User: The target is the [ribosomal protein bS18]-alanine N-acetyltransferase from the Parcubacteria group: MKSKLIIRKFSASDMERIVEIEKASFPQGAYSKTRLKNLSKKHPNDFLIAQLADEIVGYVIAYHKAGKIDFDSLAVDKKYRKLGIGKKLVEFVLNRFRKKGLKKASLEVRSSNKKAIAFFQNLGFKTTKVIKHYYRDGEDAYLMEKI

The starting nanobody, numbered sequentially along its chain: QVQLVESGGGPVEAGGSLRLSCAASGRKAHSANMAWFRQAPGKEREFLSVLLSSGGRTSIADSVKGRFTMSRDPAKITVYLQMNGLKPEDTAVYYCAADPYGSTRRLLSPEQYDDWGQGTQVTVSS

This is the structural model for those sequences.
Amino acid sequence: MKSKLIIRKFSASDMERIVEIEKASFPQGAYSKTRLKNLSKKHPNDFLIAQLADEIVGYVIAYHKAGKIDFDSLAVDKKYRKLGIGKKLVEFVLNRFRKKGLKKASLEVRSSNKKAIAFFQNLGFKTTKVIKHYYRDGEDAYLMEKI
Amino acid sequence: QVQLVESGGGPVEAGGSLRLSCAASGRKAHSANMAWFRQAPGKEREFLSVLLSSGGRTSIADSVKGRFTMSRDPAKITVYLQMNGLKPEDTAVYYCAADPYGSTRRLLSPEQYDDWGQGTQVTVSS
């Protein structure tokens, strides 16, 4: 039943499941349904769904901004983590934009989120800046970039 | 879903002060995160300050720290940017922006704000 991961564009019918994954992945700062809807309208080709069989298991929102691929949000359902889905989503985005001549990418991550930092480091991202007191609770963000 | 109208810009001499106002209205005005940005000619929009709807937490850019102060009235329908010790490099169009969803991440990014005012010009002469 497994093995065939499909990456496709977000559609309105995906919303309830994406909200579920978003809330589980970002307990402090989850995007609202309305925010996700607006992102899908602003970036209709850049809100991508990972689907395994008939189940939505993850998503990525990443778009061009100021000469870089700006990774806005990336999440994988907890039950499906460590199956390489997050890596496949990021690689799909990077390859898609590379074909358009865009190689640079960036994202922000909580300075305390060691798992996310290690994940992106293994994909060739490096911390290039510390953004002090970036998050609501006062935590710093690392700006991570890939050249 | 938040309508924003800035006022209070204009010419000012170096060393002077201005107080910008942003009147917010609409269904989500009282619950929105509110931010000030500015854009100098030929430059990208620069984050200045944000005031969160839920916690009152304020973040302010290093470039204006100690000179600019953001505040909100008790009814949370008007936000202000008090600008002191103005310099010619502060010349820019100043924008009020709102995140009607009260998001708690990516607060310094213009992309996080769905609603924007028309901007008010501040011109600081030497």

Expert: All structures and binding effects here are computed rather than measured, and could be mistaken.

User: Would swapping the starting design for the T104S+L108R variant improve binding?

Expert: Yes, an improvement is predicted, and both CDR3 substitutions carry forward. S104 keeps threonine's contact with target R136 and adds a hydrogen bond to the target's Q28 backbone. R108 lies against target Y134, as leucine does, but its longer chain also reaches I131. Either substitution could be responsible.

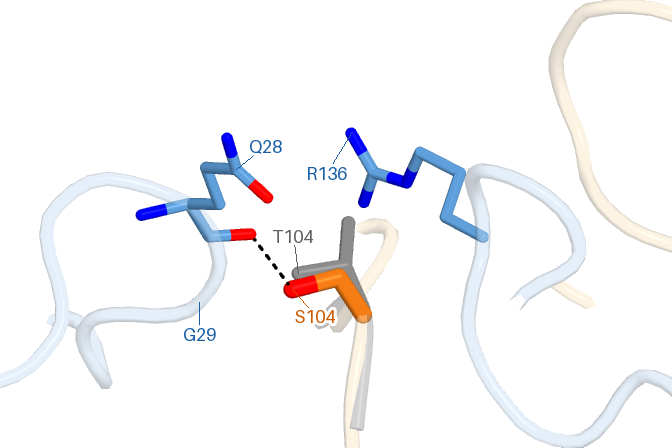
T104S beside target Q28, G29 and R136, with the old side chain gray, the new one orange and target residues blue. Each close-up shows one of several predicted models, with close polar atoms joined by dashes; the text goes by what most predictions agree on, which may be fewer bonds.

User: Is binding worse or better with Y101K?

Expert: Worse, by prediction, so tyrosine stays. This CDR3 ring rests against T34 in a target helix, whereas lysine meets S32 instead. A flexible, positive chain probably suits this spot poorly, with target R35 nearby.

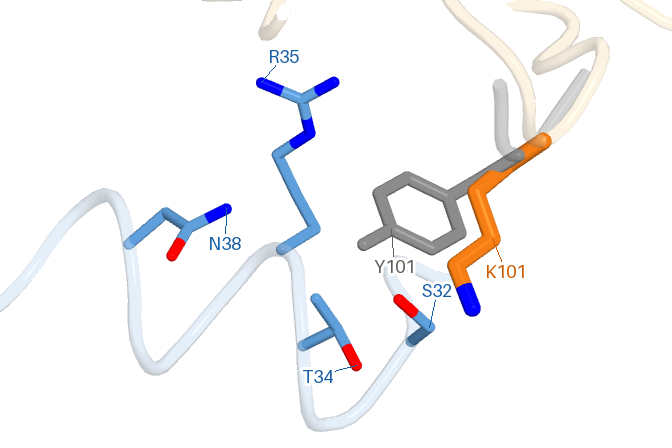
Y101K with target S32, T34, R35 and N38.

User: Tell me whether S109G affects binding.

Expert: It seems to: modelled binding weakens, and serine is kept. Its hydroxyl hydrogen-bonds to K65 on a target strand, which glycine hardly contacts. Losing that bond, or loosening CDR3, may explain the drop.

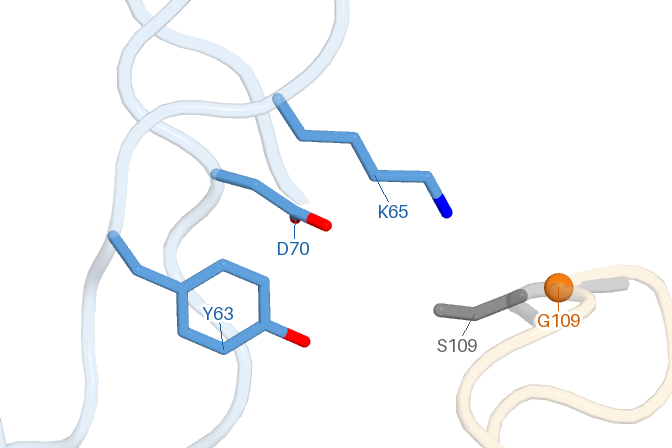
S109G with target Y63, K65 and D70.

User: Is L52F a stronger binder, a weaker binder, or no change?

Expert: A stronger binder in the predictions, making it the best design so far. In CDR2, leucine leans on target R136, while phenylalanine spans both Y135 and R136. A broad ring plausibly suits these aromatic and guanidinium groups, outweighing the backbone hydrogen bond that binder E111 loses with target R35.

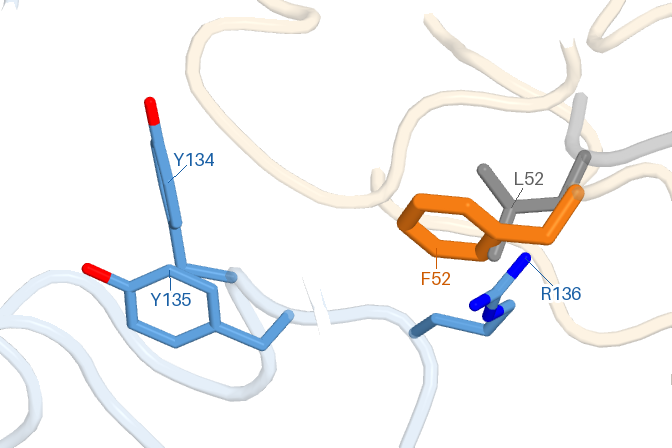
L52F with target Y134, Y135 and R136.

User: Were the binder to carry F52R+L107F, how would it fare?

Expert: Likely worse than the best design so far, so neither is adopted. R52 trades the ring's packing for hydrogen bonds to the backbone of target H133 and Y135. In CDR3, F107 settles against target Y134, which leucine only grazes. Losing the ring at 52 may be the cost, but the effects cannot be separated.

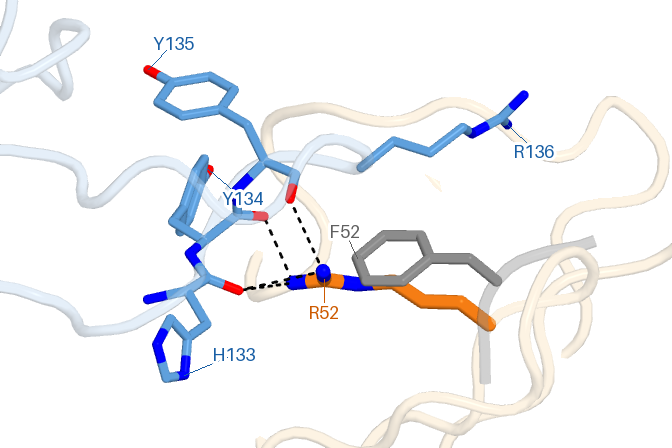
F52R with target H133, Y134, Y135 and R136.

User: How does the R57Q variant stack up against the best design so far?

Expert: Roughly level in predicted binding, and arginine stays. Its CDR2 side chain hydrogen-bonds to the backbone of target Y135 and R136, whereas glutamine just brushes R136. Binder D62 also loses its salt bridge with target K129. These contacts apparently contribute little overall.

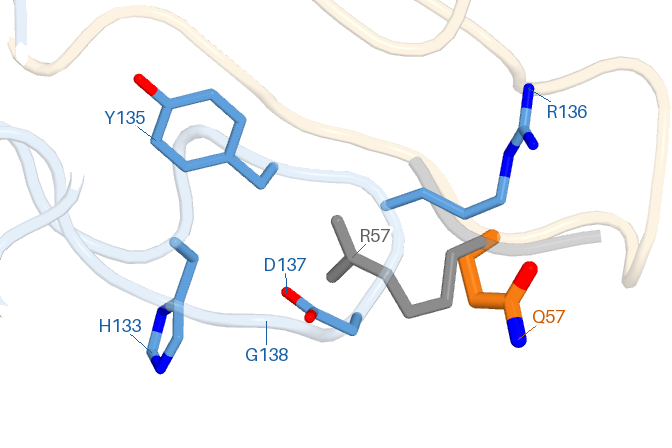
R57Q with target H133, Y135, R136, D137 and G138.

User: Would switching to L107P improve binding?

Expert: Yes, a large predicted improvement, and it becomes the best design so far. Proline nestles against target Y134, where leucine makes little contact. Binder Y101 gains a hydrogen bond to target T34, and binder E111 regains its bond to R35, although binder S104 and S109 lose theirs to target Q28 and K65. Proline restricts the backbone, so it may hold CDR3 in a shape that fits.

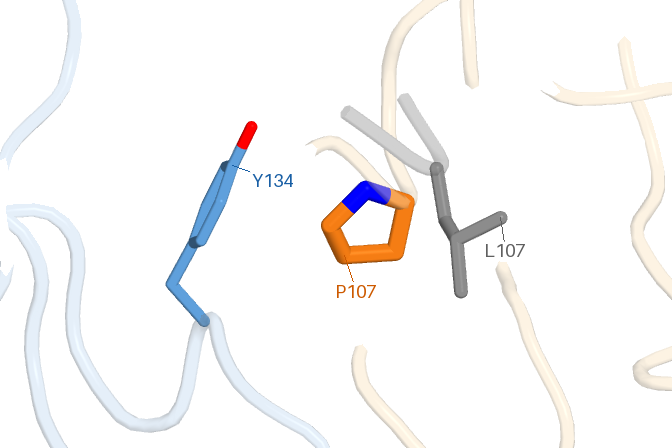
L107P with target Y134.

User: Is binding worse or better with G102H?

Expert: Neither; it is computed to be about unchanged, and glycine remains. This CDR3 position loses its backbone hydrogen bond to target R136, which histidine scarcely reaches. A new bond from binder S103 to target R35 may partly offset that and other lost bonds.

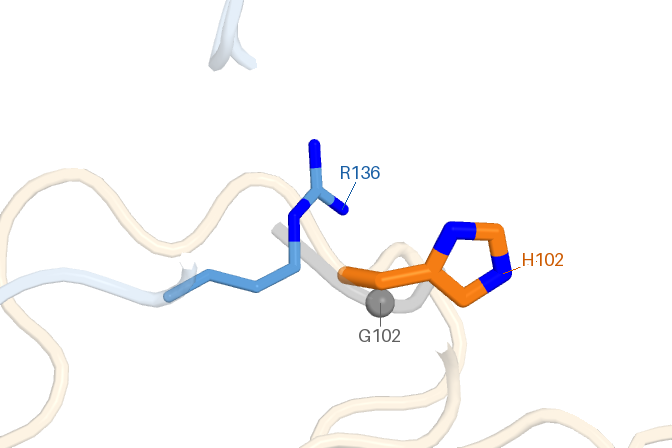
G102H with target R136.

User: Does F52Q+R57S affect binding?

Expert: It seems to: predicted binding weakens, so both are dropped. Q52 still meets target R136 but loses the ring's contact with Y135. S57 gives up arginine's hydrogen bonds to the backbone of target H133, Y135 and R136. CDR2's hold on this loop looks looser, though this variant alone cannot assign blame.

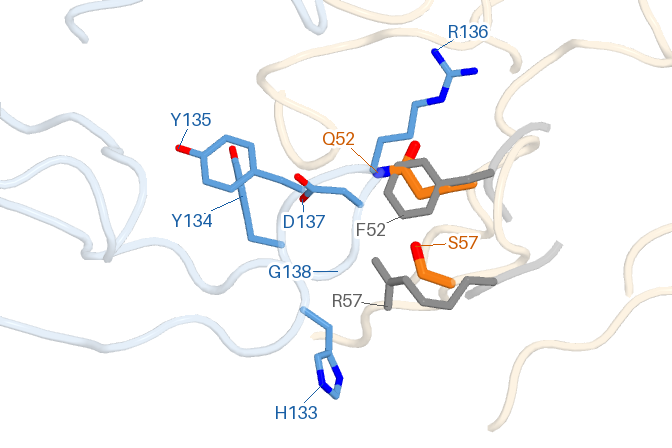
F52Q+R57S with the target loop from H133 to G138.

User: Where does S59Q+S103P fall: stronger, weaker or unchanged?

Expert: Weaker, as modelled, and neither is retained. In CDR2, Q59 keeps serine's hydrogen bond to the target's H133 backbone and adds contacts with Y134. In CDR3, position 103 only skims the target either way. Binder F52 loses target Y135, however, and binder Y101 loses S32 and its T34 bond, so the pair may unsettle neighboring contacts.

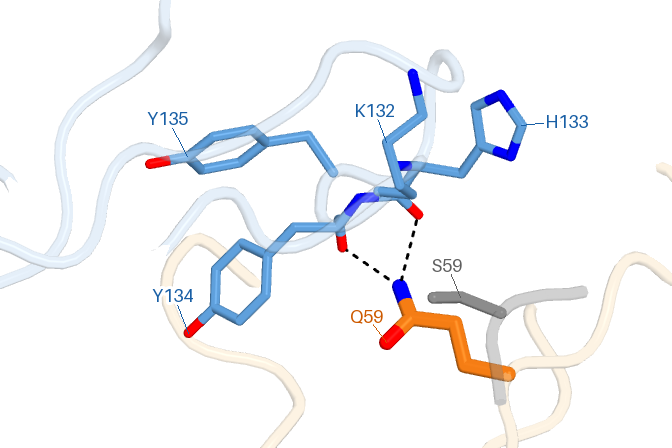
S59Q with target K132, H133, Y134 and Y135.

User: How would the binder fare with S54R?

Expert: Likely on par with the best design so far, which stands. This CDR2 serine sits at the fringe of target R136, and arginine lies against it. The added packing may be cancelled by bringing positive charges together.

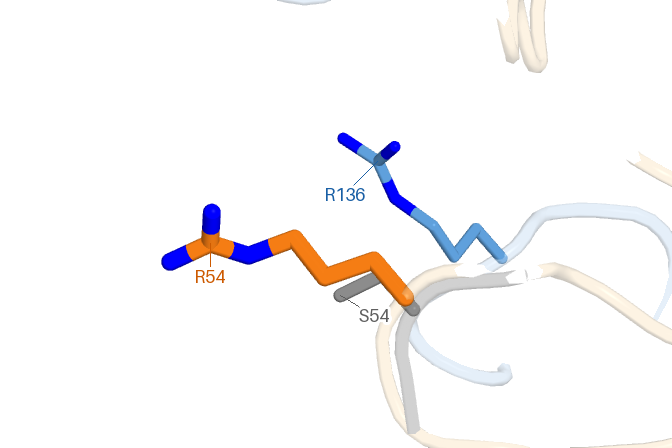
S54R with target R136.

User: How does R57S compare on its own?

Expert: Roughly level in the predictions, so R57 stays. Serine keeps a hydrogen bond to the target's R136 backbone but loses those to H133 and Y135. This tolerance points to F52Q as the likelier liability in the earlier pair.

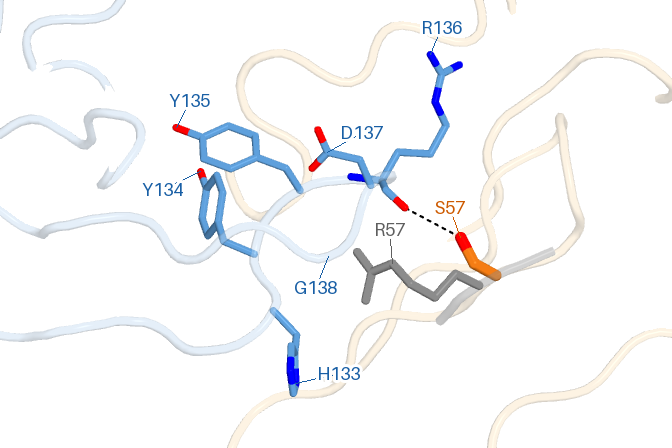
R57S with the target loop from H133 to G138.

User: Would adopting S104E+P107M improve binding?

Expert: No, a setback is predicted, and both are set aside. E104 forms salt bridges with target R110 and R136, where serine contributes little. M107, though, largely loses proline's contact with target Y134. Giving up proline may outweigh the new charge pairing, although glutamate's own effect is unknown.

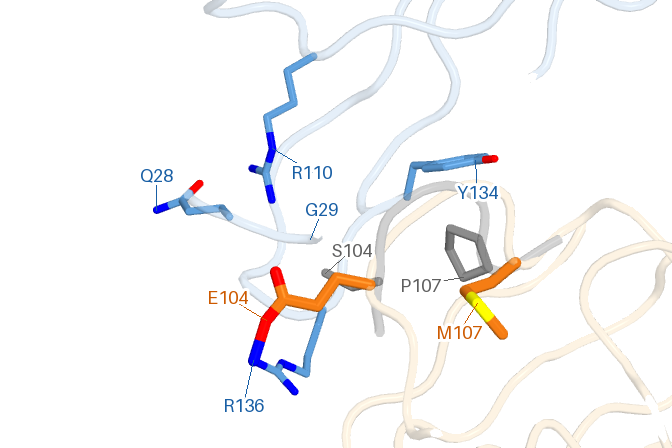
S104E+P107M with target Q28, G29, R110, Y134 and R136.

User: Is binding worse or better with P107T?

Expert: Worse, by prediction, so proline stays. Threonine hardly meets target Y134, and binder Y101 and R106 lose hydrogen bonds to target T34 and Y63. Binder S104 and S109 recover their bonds, evidently without compensating. This isolated change supports a role for proline's shape and rigidity.

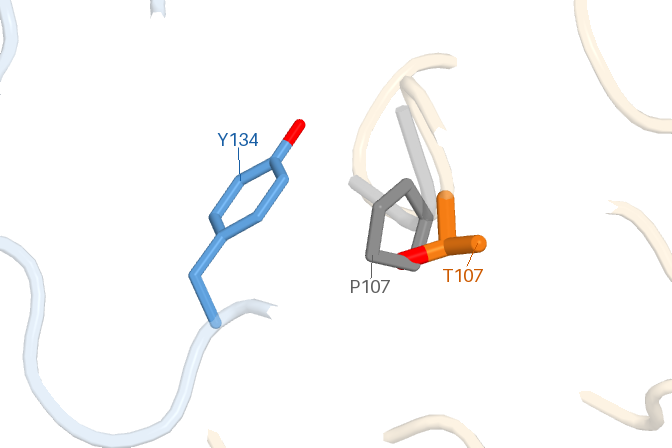
P107T with target Y134.

User: Tell me whether E111R affects binding.

Expert: It seems to: modelled binding weakens sharply, and glutamate is kept. In CDR3, E111 forms a salt bridge with target K42, hydrogen-bonds to H43 and R35, and lies against L39 and Y63. Arginine keeps H43 and Y63 but puts positive charge beside K42, probably turning attraction into repulsion.

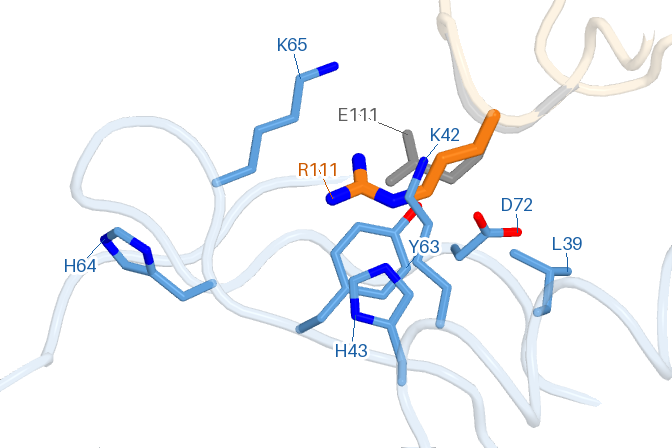
E111R with target L39, K42, H43, Y63, H64, K65 and D72.

User: Which design is best overall, and what does this target want?

Expert: The best carries L52F+T104S+L107P+L108R and is predicted to bind far better than the start, with a confidently modelled interface: QVQLVESGGGPVEAGGSLRLSCAASGRKAHSANMAWFRQAPGKEREFLSVLFSSGGRTSIADSVKGRFTMSRDPAKITVYLQMNGLKPEDTAVYYCAADPYGSSRRPRSPEQYDDWGQGTQVTVSS

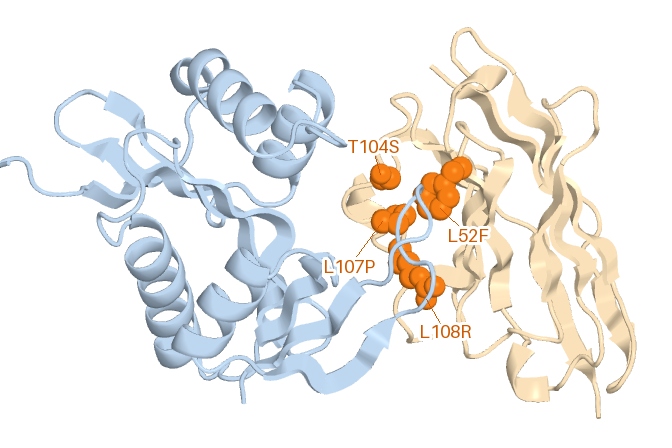
The final complex, with the target pale blue, the binder pale orange and side chains that differ from the start as orange spheres.

The predictions favor close packing along the target's Y134–R136 loop, with an aromatic ring at binder position 52 and proline at 107. They also favor tyrosine at 101 against target T34, serine over glycine at 109, and an acidic residue at 111 facing target K42. S104 and R108 help as a pair.

Binder R105 pairs with target E22, binder R106 with target D70, D72 and E108, and binder D99 and D114 with target R35. These charge matches appear central, though no variant tests them. Binder positions 54, 57 and 102 tolerate the substitutions tried.

The predictions argue against positive charge at 101 and especially 111, and against giving up the ring at 52 or the proline at 107, even in exchange for extra polar contacts.